Side-chain swaps in a nanobody against a MerR family regulator

The target was a MerR family transcriptional regulator from Bacteroidota, possibly a single domain of it: MLINELSKKTGVTIHTLRYYENLGLIQGTADENVKTNNYKNYDESVIERIQIIAEAKEVGFTLAEIKKMLESWFGGTLKEKELHKLFSEKIKEIDTKIKQLKQMKKRLEKVVKEVGNGLEC

The starting nanobody, numbered sequentially like the target rather than by an antibody scheme: QVQLVESGGGSVQAGGSLRLSCAASGNTDYTRYMGWFRQAPGKEREGVAALYTLNGYPYYADSVKGRFTVSLDNAKNTVYLQMNSLKPEDTALYYCAAREALGFSGHLDPSKYDYWGQGTQVTVSA

Predicted starting complex, target first:
């Protein structure tokens, strides 16, 4: 399929798809007789890659991390230990962010309490 | 947690059509795959059709390709299975299922799905 159809089927803009391709997250096949990249052909497996990119971004993976994940998953050399490490490190990062957000919430609660005491007086 | 309620099952003669519906409720924010599974008497549960909820991209078992169509109505959080050209071997209890994010593979693998409906019976007579 061409990039316009891929954009339609995935709901991802053409600009974002070209960005993913430039980063090596997806690949199209060019016809040697065609002079422009607008005629690259993308197979159905690229849709699955795009879905994985979207899902991984939602949980806070960077595009660089996602590239490593896709290479391990689709590259024919499954590295279970590397994937386990990648997910485990992301969980630790999320735990740190949860701790930081809780501290930010406590600081705002103290401010609200202080403002409320001044308003009641 | 997600709750799934199937409807639309029934009896039909071979060559007929049925449309199943699956209404999803609860926290569906991360249910990225929804699908239909079936279990005939004496057989294991098998995948029939599924879709990715953000773009509607479908997956089909080979045995139903060209006859069944899975679709999603995002406004109603409802997944449909249009079953055409029904055969007696399509007779089964049909389940709706949903799967949370990070579904890298196994879109028709029942062991990968987190939430299940109660099932709706489809019977196709010769």
């Amino acid at each position: 399929m061409l990039i316009n159809e891929l954009s339609k089927k995935t709901g991802v803009t053409i600009h974002t798809l070209r960005y993913y391709e430039n980063l090596g997250l997806i690949q199209g096949t060019a016809d040697e007789n065609v002079k422009t990249n607008n005629y690259k052909n993308y197979d159905e497996s690229v849709i699955e890659r795009i879905q994985i990119i979207a899902e991984a971004k939602e949980v806070g993976f960077t595009l660089a991390e996602i590239k490593k994940m896709l290479e391990s998953w689709f590259g024919g050399t499954l590295k279970e230990k590397e994937l386990h490490k990648l997910f485990s490190e992301k969980i630790k990062e999320i735990d740190t962010k949860i701790k930081q957000l809780k501290q930010m919430k406590k600081r705002l609660e103290k401010v609200v309490k202080e403002v409320g005491n001044g308003l009641e007086c | 947690q997600v709750q799934l309620v199937e409807s639309g099952g029934g009896s039909v003669q071979a060559g007929g059509s049925l449309r199943l519906s699956c209404a999803a409720s609860g926290n569906t924010d991360y249910t990225r795959y929804m699908g239909w599974f079936r279990q005939a008497p004496g057989k294991e549960r098998e995948g029939v059709a599924a879709l990715y909820t953000l773009n509607g991209y479908p997956y089909y078992a080979d045995s139903v390709k060209g006859r069944f169509t899975v679709s999603l109505d995002n406004a109603k959080n409802t997944v449909y299975l249009q079953m055409n050209s029904l055969k007696p071997e399509d007779t089964a209890l049909y389940y709706c299922a949903a799967r949370e994010a990070l579904g890298f593979s196994g879109h028709l693998d029942p062991s990968k799905y987190d939430y299940w409906g109660q099932g709706t019976q489809v019977t196709v007579s010769a």

Nothing here was measured; every structure and every effect on binding is a computed prediction.

1. L102F was predicted to be favorable for binding. In the nanobody's CDR3, leucine had packed against the target's E55 and hydrogen-bonded to it through the backbone. Phenylalanine gave up that bond but stayed against E55 and reached A56, M69 and F87, while the nanobody's Y30 met the target's E58. The larger ring probably filled this mostly hydrophobic patch better, and the variant became the parent sequence.

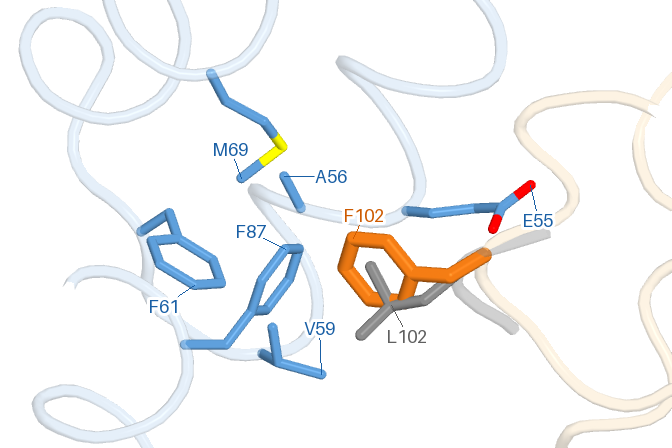
L102F beside the target's E55, A56, M69 and F87, with the old side chain in gray, the new one in orange and target residues in blue. Dashes in these pictures mark polar contacts in a single prediction; the text goes by what most predictions agree on, which may be fewer bonds.

2. For binding to the target, A101V was predicted to be detrimental. Next door in CDR3, alanine had only grazed the target's E55, and valine made no lasting contact at all. The contacts offered little explanation, though a branched side chain may have disturbed the loop. We kept alanine.

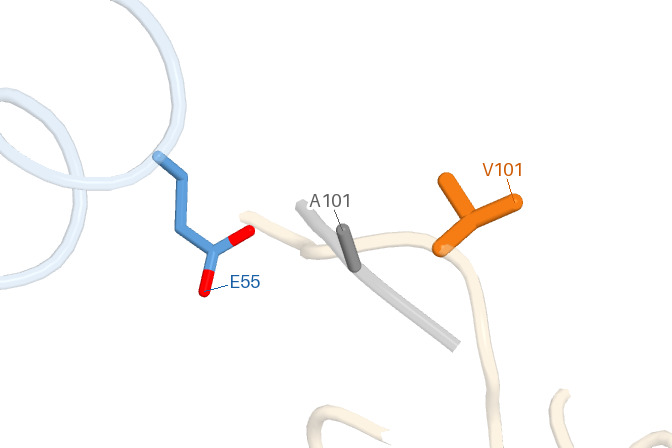
A101V and the target's E55.

3. The Y52D variant seemed, in the prediction, to bind far less strongly than the parent sequence. This CDR2 tyrosine had rested on the target's Q51 and E55, and with aspartate the complex could not be modelled reliably. Presumably we had lost a broad packing surface and also put a negative charge near a glutamate.

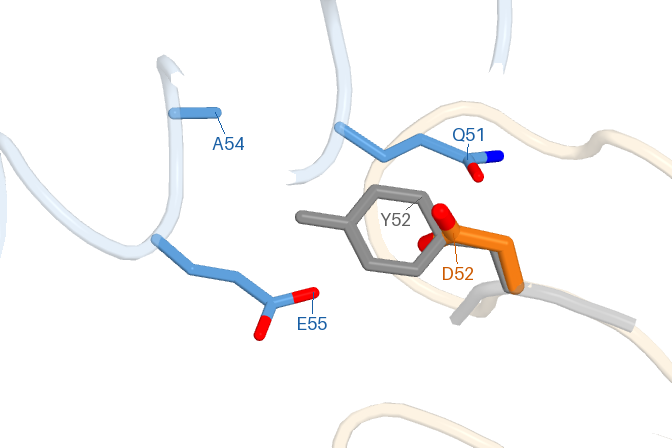
Y52D laid onto the parent's pose, with the target's Q51, A54 and E55.

4. According to the prediction, Y57H made the nanobody no better or worse at holding the target. Also in CDR2, this tyrosine had packed on the target's K9 and I47 and hydrogen-bonded to E44. Histidine retained only I47, which suggested that the other contacts mattered little. The parent sequence stayed as it was.

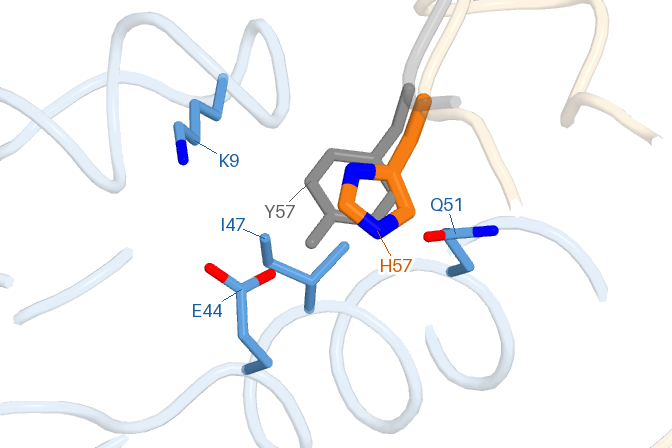
Y57H among the target's K9, E44, I47 and Q51.

5. Y52I came out as strongly unfavorable for predicted binding. Isoleucine replaced the CDR2 ring lying on the target's Q51 and E55, and no dependable pose emerged. Since this swap added no charge, the loss of the ring itself looked like a sufficient cause.

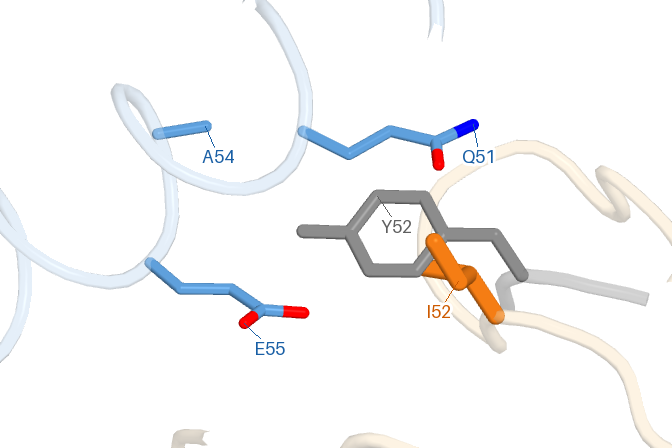
Y52I near the target's Q51, A54 and E55.

6. For computed binding, R32V was severely detrimental. In CDR1, arginine had leaned on the target's E55 and formed a salt bridge with E58. With valine, the nanobody's placement became uncertain. A short, uncharged side chain likely had neither the reach nor the chemistry for this acidic stretch of helix.

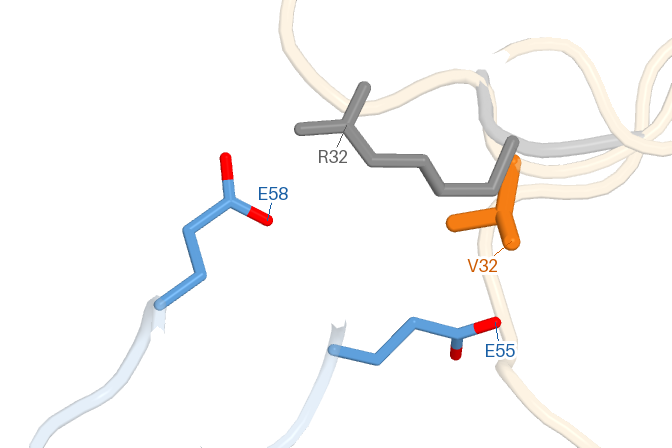
R32V laid onto the parent's pose, with the target's E55 and E58.

7. It seemed from the modelling that the F102M variant bound less strongly than the parent sequence. The CDR3 phenylalanine had sat against the target's E55, A56, M69 and F87, whereas methionine gave no trustworthy pose. Methionine is hydrophobic too, so the patch may have preferred a rigid, flat ring to a flexible chain.

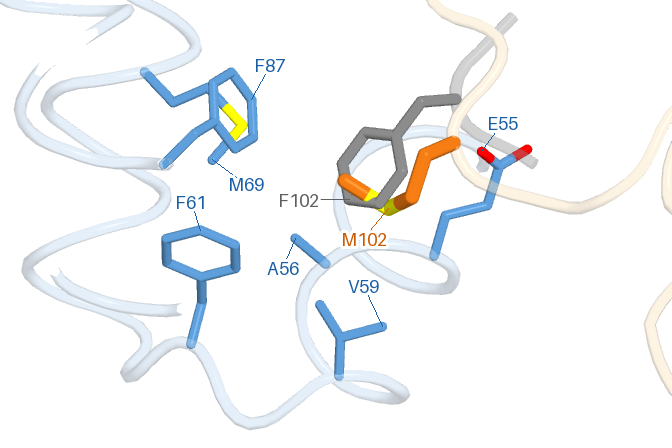
F102M among the target's E55, A56, M69 and F87.

8. According to the prediction, N55R made the nanobody much worse at holding the target. This CDR2 asparagine had nestled against the target's T10 and hydrogen-bonded to its backbone. The arginine variant could not be placed with confidence. Perhaps a long, charged side chain could not fit so close to the backbone, with the target's positive K9 alongside.

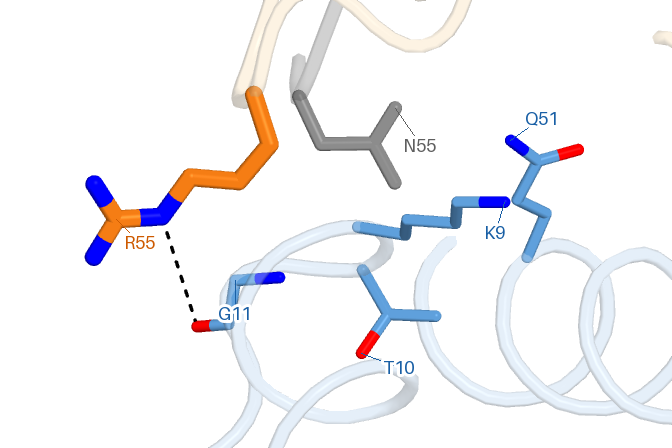
N55R beside the target's K9, T10 and G11.

9. Y57W had essentially no effect on predicted binding. In CDR2, tryptophan preserved tyrosine's packing on the target's K9 and I47 and touched E44 without the hydrogen bond. Elsewhere, the nanobody's Y30 lost contact with the target's E58. Like histidine, it suggested that various rings could serve against I47, and we stayed with tyrosine.

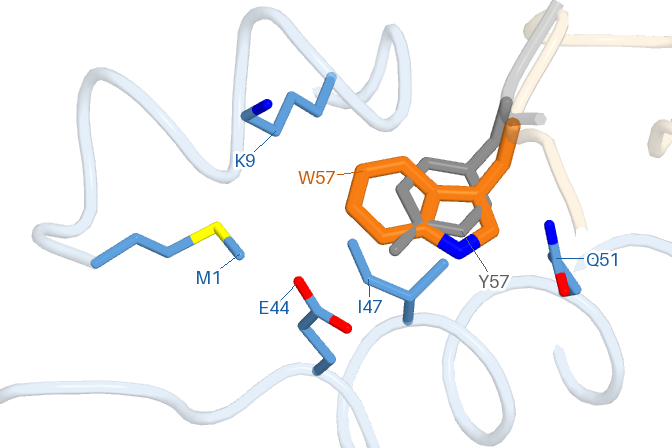
Y57W with the target's K9, E44, I47 and Q51.

10. For binding to the target, Y52R was predicted to be highly detrimental. We might have expected a positive charge to suit the target's E55, yet no convincing pose was found. Apparently charge could not stand in for the CDR2 tyrosine's packing across the target's Q51 and E55.

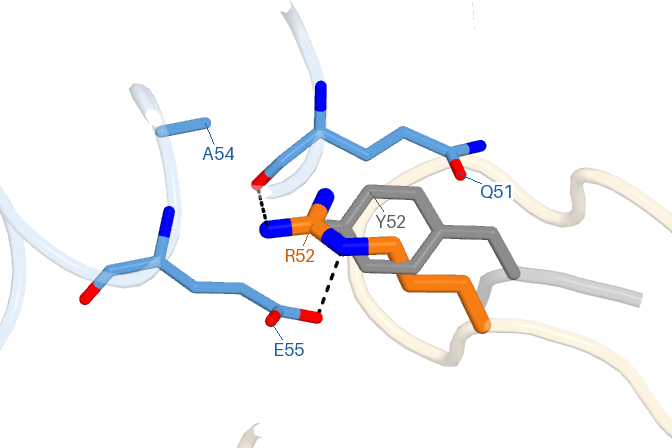
Y52R near the target's Q51, A54 and E55.

11. The Y52T variant appeared, in the calculation, to bind less strongly than the parent sequence. Threonine offered a hydroxyl but no ring to cover the target's Q51 and E55, and the pose was again uncertain. The contacts did not explain why it cost less than aspartate, isoleucine or arginine. All of them pointed to a need for tyrosine's shape.

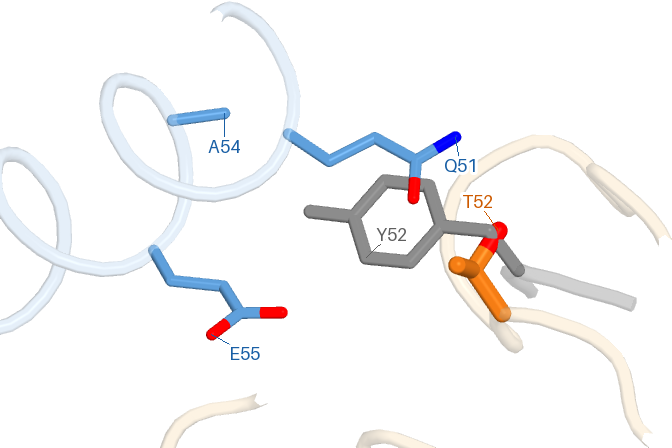
Y52T alongside the target's Q51, A54 and E55.

12. According to the prediction, S105G made the nanobody better at holding the target. This CDR3 serine had only brushed the target's E48 and W73, while glycine formed a backbone hydrogen bond to E48. Removing the side chain probably let the loop bend or move closer to the glutamate. The parent sequence now carried L102F+S105G.

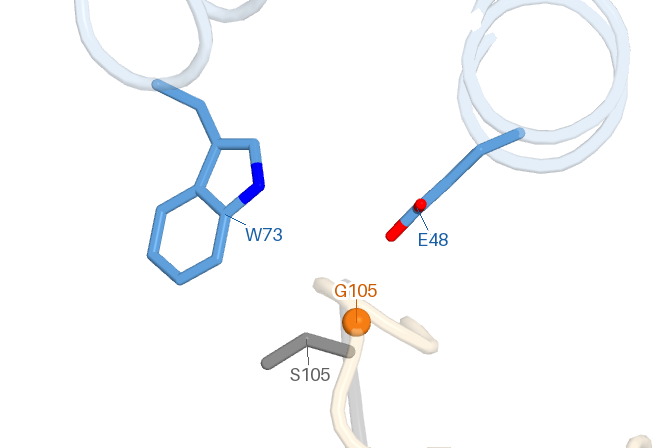
S105G with the target's E48 and W73.

13. F102L was predicted to be unfavorable for binding. In the new parent, this CDR3 ring had packed on the target's E55, A56, V59 and F87. Leucine kept E55 and V59 and recovered its backbone bond to E55, but lost A56 and F87. The nanobody's Y33 also lost its hydrogen bond to the target's Q51. The ring's wider coverage again seemed worth more than the backbone bond, so phenylalanine stayed.

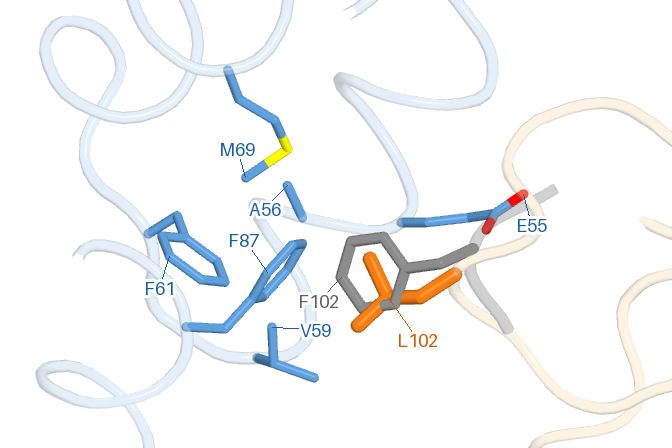
F102L among the target's E55, A56, V59 and F87.

14. For modelled binding, F104H was beneficial. This CDR3 phenylalanine had packed on the target's I52, M69, W73 and F87. Histidine retained W73, traded the others for E48 and F74, and hydrogen-bonded to E48. Meanwhile the nanobody's F102 picked up the target's I52, and its H107 gained a hydrogen bond to E48. A polar ring plausibly suited this border between aromatic and acidic residues, with F102 covering some of the vacated surface. This swap joined the parent sequence.

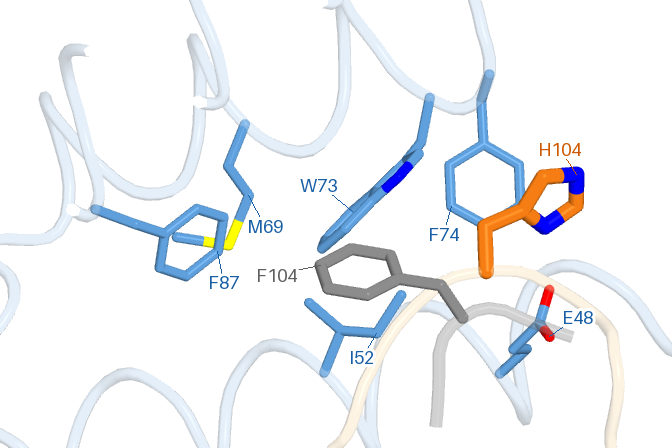
F104H among the target's E48, I52, M69, W73, F74 and F87.

15. The R32K variant seemed, by prediction, to bind about as strongly as the parent sequence. In CDR1, lysine did what arginine had been doing, packing on the target's E55 and forming salt bridges with E55 and E58. Set beside valine, this suggested that length and positive charge were what counted. Arginine remained.

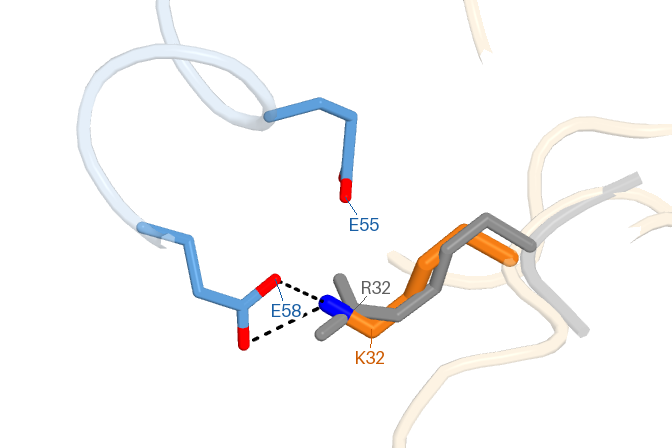
R32K with the target's E55 and E58.

16. According to the prediction, G105I made the nanobody much worse at holding the target. Isoleucine packed on the target's W73 but lost glycine's backbone bond to E48. CDR3 also rearranged its contacts: F102 exchanged the target's I52 for M69, and H104 picked up I52. As with serine, a side chain here probably kept the backbone from settling against E48. We kept glycine.

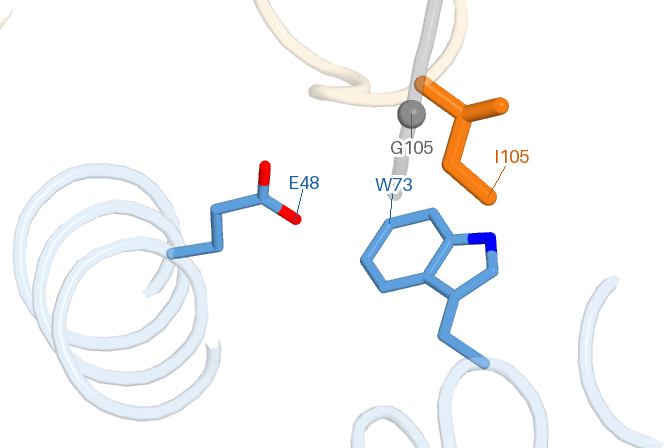
G105I beside the target's E48 and W73.

The best design overall was L102F+F104H+S105G. Its predicted binding was far better than that of the starting nanobody, although the modelled interface was only moderately certain.

Its sequence was: QVQLVESGGGSVQAGGSLRLSCAASGNTDYTRYMGWFRQAPGKEREGVAALYTLNGYPYYADSVKGRFTVSLDNAKNTVYLQMNSLKPEDTALYYCAAREAFGHGGHLDPSKYDYWGQGTQVTVSA

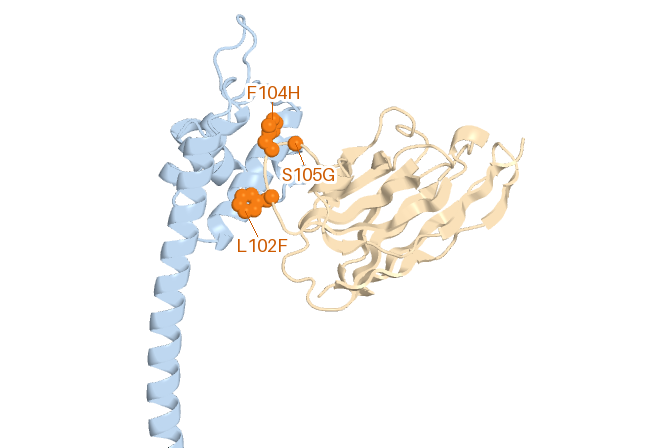
The final complex, with the target in pale blue, the nanobody in pale orange and the side chains that differ from the start as orange spheres.

So what did this target want? In CDR3, the predictions favored phenylalanine at 102 against the target's I52, E55, A56 and F87, histidine at 104 where the target's E48 met W73 and F74, and glycine at 105 for a backbone bond to E48. In CDR1 they favored a long, positive side chain at 32, arginine or lysine, facing the target's E55 and E58. In CDR2 they favored tyrosine at 52 across the target's Q51 and E55, and a compact, polar asparagine at 55 against the backbone of its K9 and T10, while 57 accepted any of the rings tried. The nanobody's Y33 and Y59 hydrogen-bonded to the target's Q51, and its H107 to E48, but none of these was varied. The changes to avoid, on these predictions, were removing the rings at nanobody positions 52 and 102, putting a short, uncharged residue at 32, and adding bulk at 55, 101 or 105.